Nanobody substitutions against a Mesorhizobium carrier domain

The surface covered by this nanobody was a largely helical patch and an adjoining loop on a carrier domain-containing protein from Mesorhizobium sp. It mixed valine and leucine side chains with amides and acids. All structures and outcomes here came from computer prediction, and none from an assay.

Target sequence: MGGMKLIREVYTGVDWPLLDSFGEHRPSRLMQDQVTEAIYAAIEEVNLQLPHEQRLEKSLQTRFFGPDGSGLDSLGLVNLIVLVEQKVEEHAGKSISLVNDEVMSLSDSPFESVAKLSNFITSQLQS

Starting nanobody: DVQLVESGGGLVQPGGSLRLSCAASESIFSSKRMAWYRQGPGEQRELVAVILSERIKVYADSVKGRFTISRDNAKNMVYLLMSNLRPEDTAVYYCNRFLGGPWGQGTQVTVSS

The predicted pose of the binder on its target:
Amino acid sequence: MGGMKLIREVYTGVDWPLLDSFGEHRPSRLMQDQVTEAIYAAIEEVNLQLPHEQRLEKSLQTRFFGPDGSGLDSLGLVNLIVLVEQKVEEHAGKSISLVNDEVMSLSDSPFESVAKLSNFITSQLQS
Amino acid sequence: DVQLVESGGGLVQPGGSLRLSCAASESIFSSKRMAWYRQGPGEQRELVAVILSERIKVYADSVKGRFTISRDNAKNMVYLLMSNLRPEDTAVYYCNRFLGGPWGQGTQVTVSS
């Protein structure tokens, strides 16, 4: 692509979905990337309210809570989850409800880590 | 334009109890997620309790076991029952939808011997 921009990018002025290295559109991957970025945006907002040593890292491996009580307390987790709902609507344009009896009763909690939460949300938005 | 009215605050001795009430407009109360916040002198407003559904209520560790949030859907009311009050519970208490605004004037709770 020498020095020439794609006409679509210049003409519309609209941010196009991310493309793979071959220029193919992959809606599922784009959706998951948007969901992950929404989770990171929620983490950034929660971190503004936390002491530096308790702040969460923006990583797929980040755990929201641990078996020894490490991570967010119950109120912090709820705050994060509701912020994630808001950021998903902002980033992906779709509504999701994460705080309900069905989700909270799952034996394999989607709230354990960023990766699990991103996978769960993406699967809910695509069903 | 009054969308939230908190009441029930007052001066109470340590170990005492108070029941805070929140009358919310239909548009605010139609949110299923309601919360109580508090703000002490020179402090930021902090979340105290949230009711997320009929079965899911979550509390700050500092008030767990002492405070109870509840709602009356027929009256569009949210309540905070506070027991075994301590001086550190002194604050202006606000209700709202969870992660919402604008704010009412709040109700002052002062715990002092």
């Amino acid at each position: 692509m020498g020095g020439m921009k794609l006409i679509r990018e210049v003409y519309t002025g609209v941010d196009w979905p991310l493309l793979d290295s071959f220029g193919e559109h992959r809606p599922s991957r784009l959706m998951q990337d948007q969901v992950t970025e929404a989770i990171y945006a929620a983490i950034e907002e929660v971190n503004l309210q936390l002491p530096h040593e308790q702040r969460l890292e923006k990583s797929l491996q980040t755990r929201f809570f641990g078996p020894d009580g490490s991570g967010l307390d119950s109120l912090g987790l709820v705050n994060l989850i509701v912020l994630v709902e808001q950021k998903v609507e902002e980033h992906a344009g779709k509504s999701i409800s994460l705080v309900n009896d069905e989700v909270m009763s799952l034996s394999d909690s989607p709230f354990e880590s960023v990766a699990k939460l991103s996978n769960f949300i993406t699967s809910q938005l695509q069903s | 334009d009054v969308q939230l009215v908190e009441s029930g605050g007052g001066l109470v001795q340590p170990g005492g109890s108070l029941r805070l009430s929140c009358a919310a407009s239909e548009s605010i109360f139609s949110s299923k997620r309601m919360a109580w916040y508090r703000q002490g002198p020179g402090e930021q407003r902090e979340l105290v309790a949230v009711i997320l559904s009929e079965r899911i209520k979550v509390y700050a560790d500092s008030v767990k076991g002492r405070f109870t949030i509840s709602r009356d859907n027929a009256k569009n009311m949210v309540y905070l029952l506070m027991s075994n009050l301590r001086p550190e519970d002194t604050a202006v208490y606000y209700c709202n939808r969870f992660l919402g605004g604008p704010w009412g004037q709040g109700t002052q709770v002062t715990v002092s011997s």

Numbering runs sequentially along each chain, not by an antibody scheme. Initially, the nanobody's CDR3 residues Phe98 and Leu99 lay against the target's helix around Val82, while CDR2 reached from the target's Ser74 to its Met104. Arg33 in CDR1 and Arg55 in CDR2 formed salt bridges with the target's Glu85 and Asp101, respectively. Each trial altered the nanobody and was compared with the parent, the best design up to that point.

Trial 1 put arginine in place of Lys32 and leucine in place of Phe98. Predicted affinity was essentially unchanged, and the parent stayed. Neither residue at CDR1 position 32 touched the target consistently. Leucine kept the target's Val82 but gave up the ring's contacts with Val78 and Asn79, suggesting that these were dispensable.

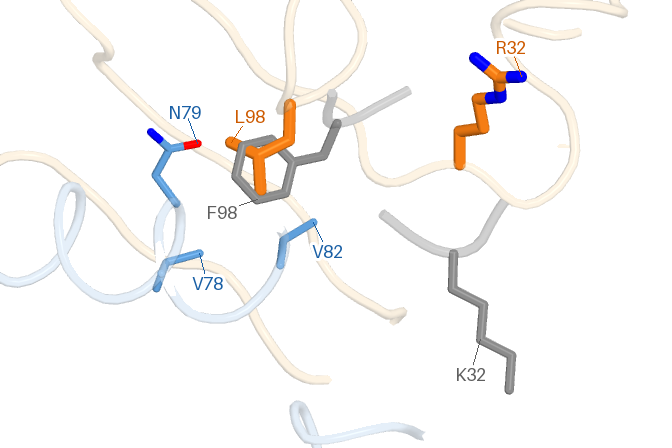
Leucine in place of Phe98 and arginine in place of Lys32, with old side chains gray, new ones orange and the target's Val78, Asn79 and Val82 blue. Each close-up shows one of several predicted models, with close polar atoms joined by dashes; a bond that most other predictions lack is treated as absent in the text.

With glutamine in place of Val58 and tyrosine in place of Phe98, trial 2 was predicted to bind more weakly. No reliable pose emerged. Val58 had rested on the target's Ser74, Leu75 and Val78, and both substitutions brought polar groups to largely nonpolar contacts, a possible cost.

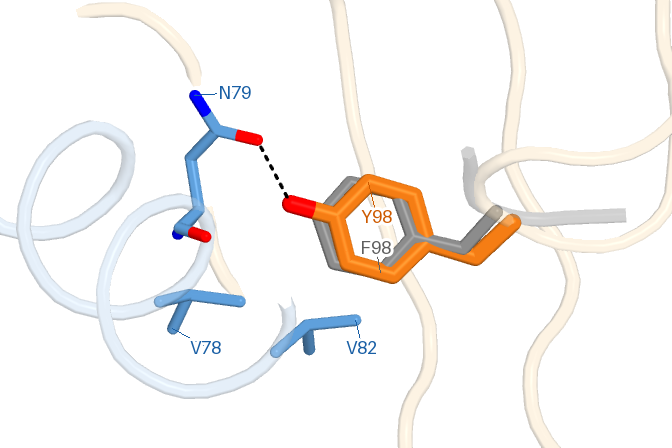
Tyrosine in place of Phe98, with the target's Val78, Asn79 and Val82.

Trial 3 tried tyrosine in place of Arg55 and isoleucine in place of Val58, and predicted affinity decreased. The binding geometry was uncertain. Tyrosine could not supply the charge that paired with the target's Asp101, and isoleucine may have crowded the space beside its Leu75.

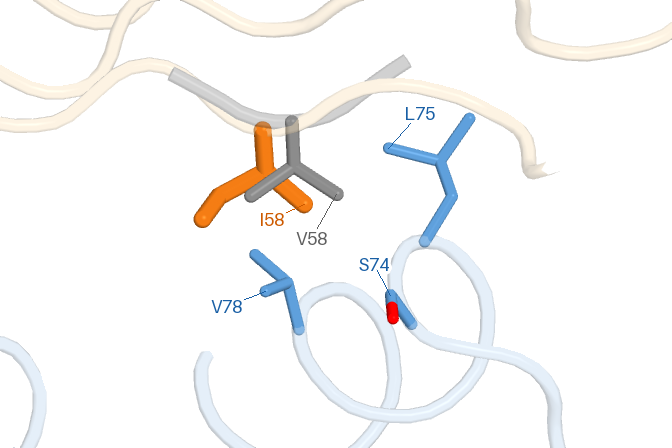
Isoleucine in place of Val58, with the target's Ser74, Leu75 and Val78.

Phenylalanine in place of Arg33 and asparagine in place of Leu99 lowered predicted affinity in trial 4. The variant could not be placed confidently. It lacked both the charge facing the target's Glu85 and the leucine covering its Val82 and Leu83, and either loss could have mattered.

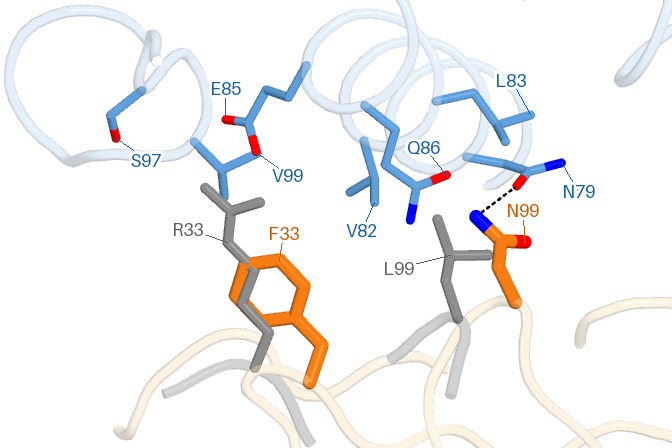
Asparagine in place of Leu99 and phenylalanine in place of Arg33, with target residues including Val82, Leu83 and Glu85.

Trial 5 combined leucine in place of Phe98 with histidine in place of Leu99. Predicted affinity increased greatly, and this became the parent. Histidine retained the old contacts with the target's Val82 and Leu83, while packing against Asn79 and hydrogen bonding to its side chain and backbone. A compact ring with polar nitrogens plausibly suited this mixed surface. Leu98 again touched only Val82, as in the neutral trial 1, which hinted at histidine as the cause, though it was never tested alone. Nearby, the nanobody's Leu47 gained the target's Asn79 and its Val50 gained Leu75, while its Ile56 lost Met104.

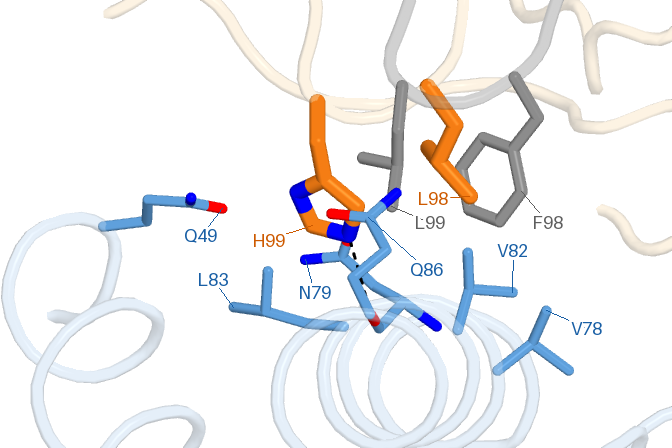
Histidine in place of Leu99 and leucine in place of Phe98, with target residues including Asn79, Val82 and Leu83.

Trial 6, with asparagine in place of Val58 and glycine in place of Tyr59, was predicted to bind much more weakly. It gave no dependable pose. Asparagine made a nonpolar contact polar. Tyr59 had only grazed the target's Leu75, but glycine may have loosened CDR2.

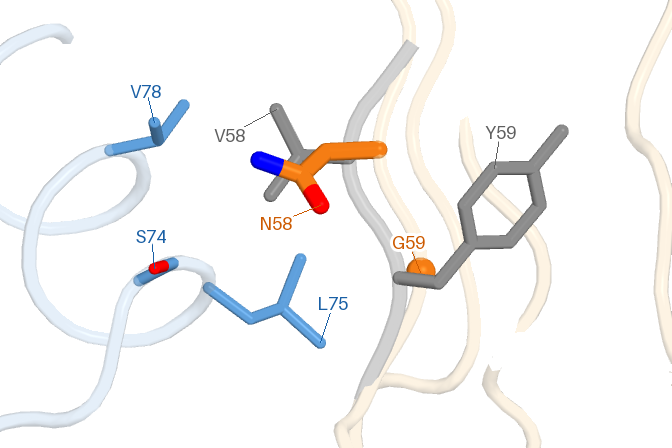
Asparagine in place of Val58 and glycine in place of Tyr59, laid onto the parent's pose beside the target's Ser74, Leu75 and Val78.

In trial 7, serine in place of Arg55 and valine in place of His99 brought a large decrease in predicted affinity. The pose shifted. Serine lost the salt bridge to the target's Asp101, and valine, lacking a hydrogen-bonding side chain, touched only the target's Val82. Two polar anchors had gone together.

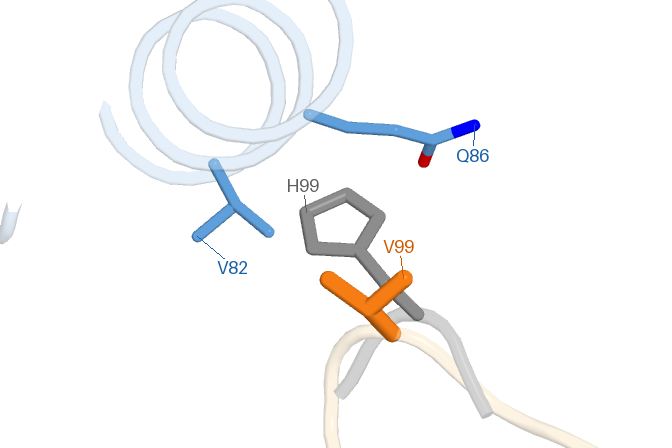
Valine in place of His99, with the parent laid onto the new pose beside the target's Val82 and Gln86.

Trial 8 introduced phenylalanine in place of Tyr59 and tyrosine in place of His99. Predicted affinity fell steeply, and no trustworthy pose remained. Position 59 lost just a hydroxyl, while the longer ring at 99 may have been unable to reproduce histidine's bonds to the target's Asn79.

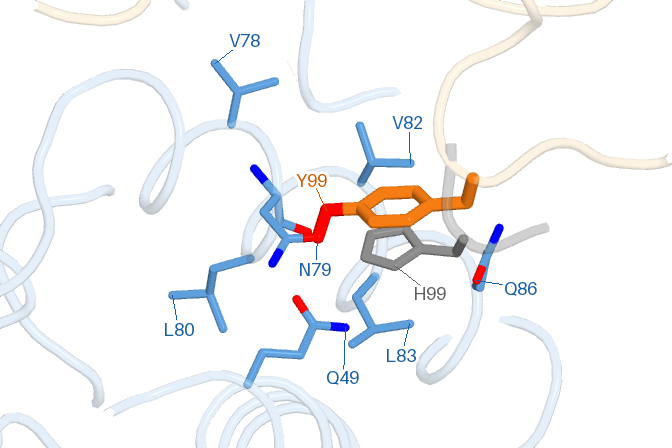
Tyrosine in place of His99, with target residues including Asn79, Val82 and Leu83.

Arginine in place of Lys32 and methionine in place of Ile56 increased predicted affinity in trial 9, and both were carried forward. Ile56 had touched only the target's Asn100, whereas methionine also reached its Val99, Asp101 and Met104. The longer, flexible chain may have followed that surface better. Arg32 still made no consistent contact, although an indirect contribution remained possible.

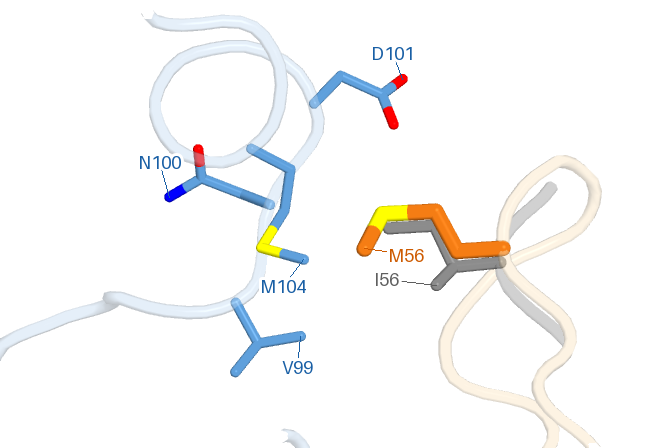
Methionine in place of Ile56, with the target's Val99, Asn100, Asp101 and Met104.

Trial 10 used serine in place of Arg33 and glutamine in place of His99, and was predicted to bind far more weakly. The salt bridge to the target's Glu85 disappeared. Glutamine kept a hydrogen bond to the target's Asn79 and contact with Leu83, but lost the backbone bond and the packing on Asn79 and Val82.

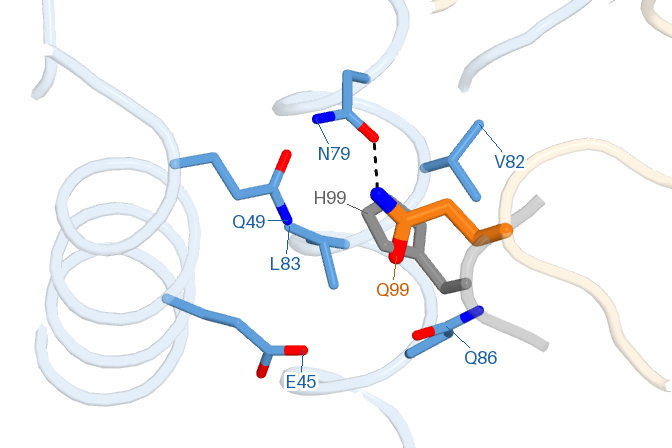
Glutamine in place of His99, with target residues including Asn79, Val82 and Leu83.

Histidine in place of Arg33 and tyrosine in place of Leu52 left predicted affinity about level in trial 11, so the parent was retained. Histidine exchanged the bridge to the target's Glu85 for packing on Val82. Tyrosine, in CDR2, kept the target's Val99 but lost Val78. The salt bridge thus appeared replaceable, at least in this combination.

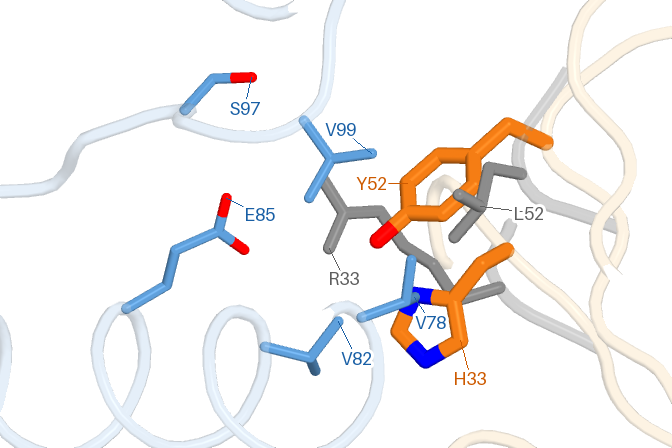
Tyrosine in place of Leu52 and histidine in place of Arg33, with target residues including Val78, Val82, Glu85 and Val99.

For trial 12, with isoleucine in place of Arg33 and valine in place of Tyr59, predicted affinity decreased. Isoleucine traded the salt bridge for packing on the target's Val82 and Val99, and valine, like tyrosine, only brushed Leu75. The nanobody's Leu52 and Met56 lost the target's Val78 and Met104, respectively, perhaps reflecting a disturbed CDR2.

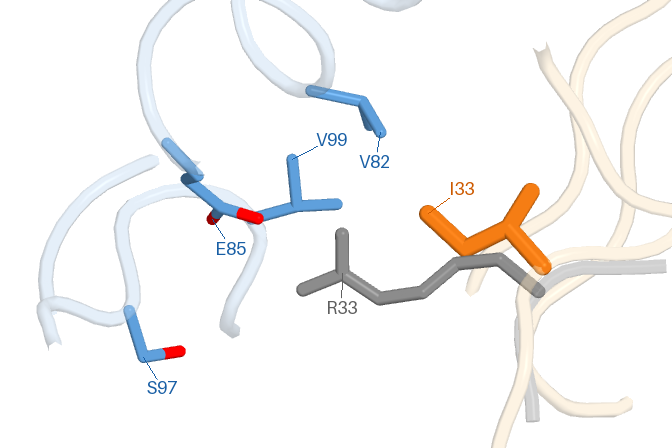
Isoleucine in place of Arg33, with the target's Val82, Glu85, Ser97 and Val99.

Trial 13 paired proline in place of Val50 with leucine in place of Tyr59. Predicted affinity dropped sharply. Proline kept the target's Leu75 and added Val78, position 59 remained marginal, and the nanobody's Met56 lost the target's Asp101. These contacts hardly explained the drop, but proline may have strained the strand entering CDR2.

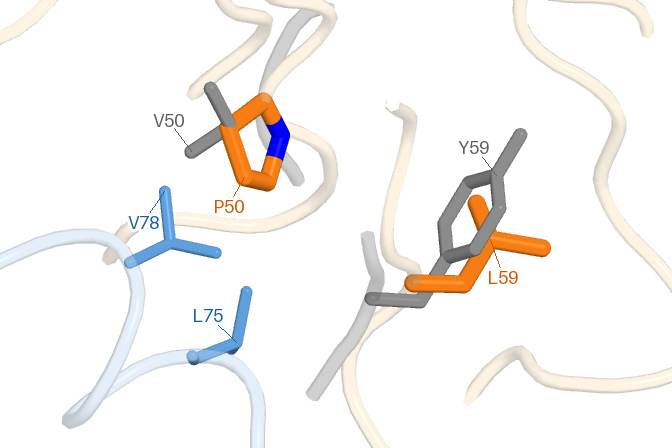
Proline in place of Val50 and leucine in place of Tyr59, with the target's Leu75 and Val78.

With serine in place of Arg33 and proline in place of His99, trial 14 was predicted to bind much more weakly. Its pose was unresolved. Serine could not form the salt bridge to the target's Glu85, and proline had no donor for its Asn79.

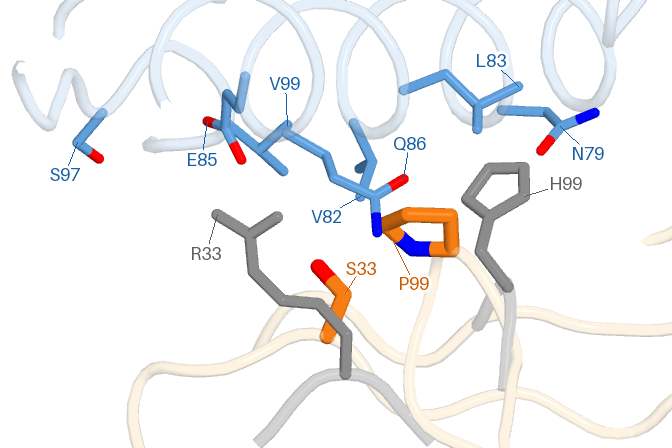
Proline in place of His99 and serine in place of Arg33, with target residues including Asn79, Val82 and Glu85.

Trial 15 put tryptophan in place of Tyr59 and phenylalanine in place of Leu98, and predicted affinity decreased greatly. Phenylalanine regained the target's Val78 and Asn79, while tryptophan skimmed its Gly2, Gly3 and Leu75. However, the nanobody's Leu47, Val50 and Met56 lost the target's Asn79, Leu75 and Asp101, respectively. The extra bulk may have displaced neighbouring contacts.

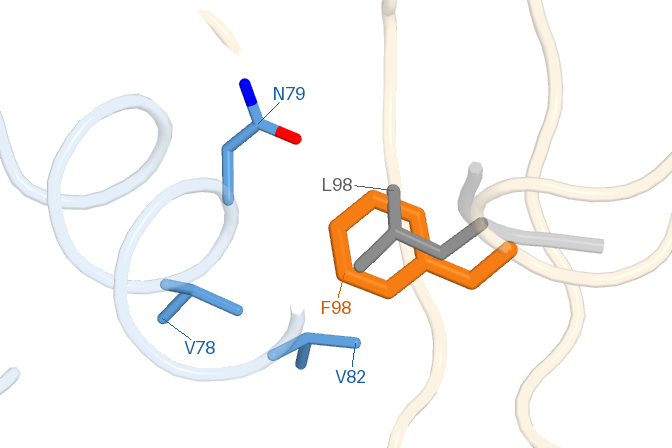
Phenylalanine in place of Leu98, with the target's Val78, Asn79 and Val82.

Trial 16, with valine in place of Leu52 and threonine in place of Gly101, was predicted to bind more tightly and became the parent. Valine kept the target's Val99 and lost Val78. Neither residue at CDR3 position 101 had a stable contact, so the contacts at these positions did not explain the gain.

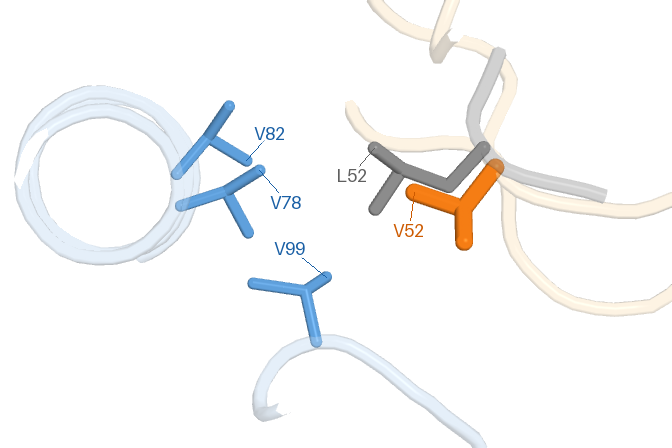
Valine in place of Leu52, with the target's Val78, Val82 and Val99.

Serine in place of Arg33 and arginine in place of His99 cut predicted affinity substantially in trial 17. Serine lost the bridge to the target's Glu85 and a hydrogen bond the parent made to the backbone of its Val99. Arginine reached the target's Glu45 and still bonded to Asn79, but lost the Asn79 backbone bond and packing on Asn79, Val82 and Gln86. The nanobody's Arg55 also lost its salt bridge. The new charge pair apparently could not compensate.

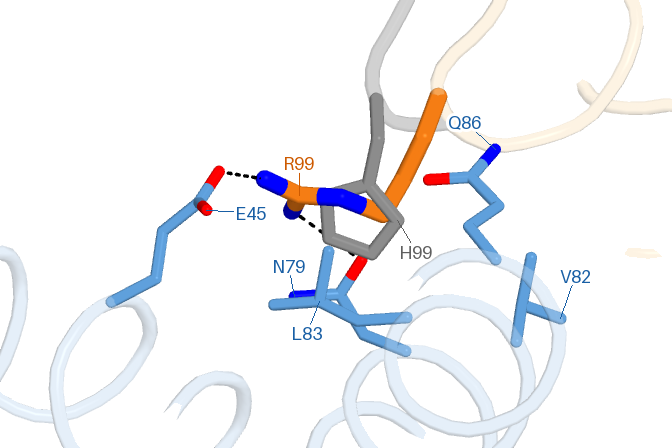
Arginine in place of His99, with target residues including Glu45, Asn79 and Leu83.

Trial 18 tried asparagine in place of Tyr59 and serine in place of Leu98. Predicted affinity decreased greatly, with no convincing pose. Leu98 had covered the target's Val82 and bonded through its backbone to Gln86. Serine probably offered too little nonpolar surface, and losing the ring at 59 may also have contributed.

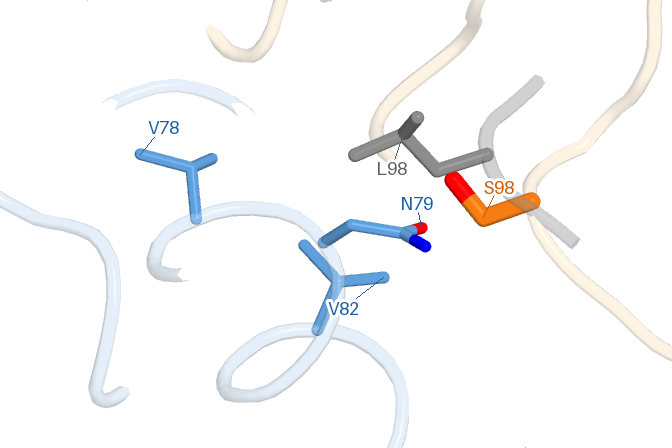
Serine in place of Leu98, with the target's Val78, Asn79 and Val82.

The best design came from trial 16 and carried Arg32, Val52, Met56, Leu98, His99 and Thr101. It was predicted to bind far more tightly than the start, with moderate confidence in its interface.

Final nanobody: DVQLVESGGGLVQPGGSLRLSCAASESIFSSRRMAWYRQGPGEQRELVAVIVSERMKVYADSVKGRFTISRDNAKNMVYLLMSNLRPEDTAVYYCNRLHGTPWGQGTQVTVSS

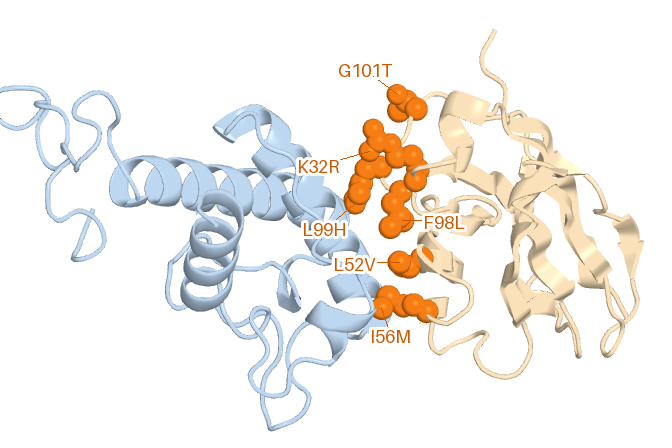
The final complex, with the target pale blue, the nanobody pale orange and side chains differing from the start as orange spheres.

The predictions favored a CDR3 that combined packing with hydrogen bonds: histidine at 99 against the target's Asn79, Val82 and Leu83, and leucine at 98 over Val82. They also favored nonpolar side chains at 47, 50 and 58 around the target's Leu75, valine at 52 on its Val99, and flexible methionine at 56 reaching its Met104. Arginines at 33 and 55 matched the target's acids, although histidine at 33 was tolerated alongside Tyr52.

Substitutions came in pairs, so individual causes remained uncertain. Still, predicted affinity fell in every trial that replaced His99, Arg55, Val58 or Tyr59, the last perhaps supporting the nanobody's own structure. The predictions favored keeping those four and avoiding proline at 50, serine at 33 or 98, and bulk added merely to touch more of the target.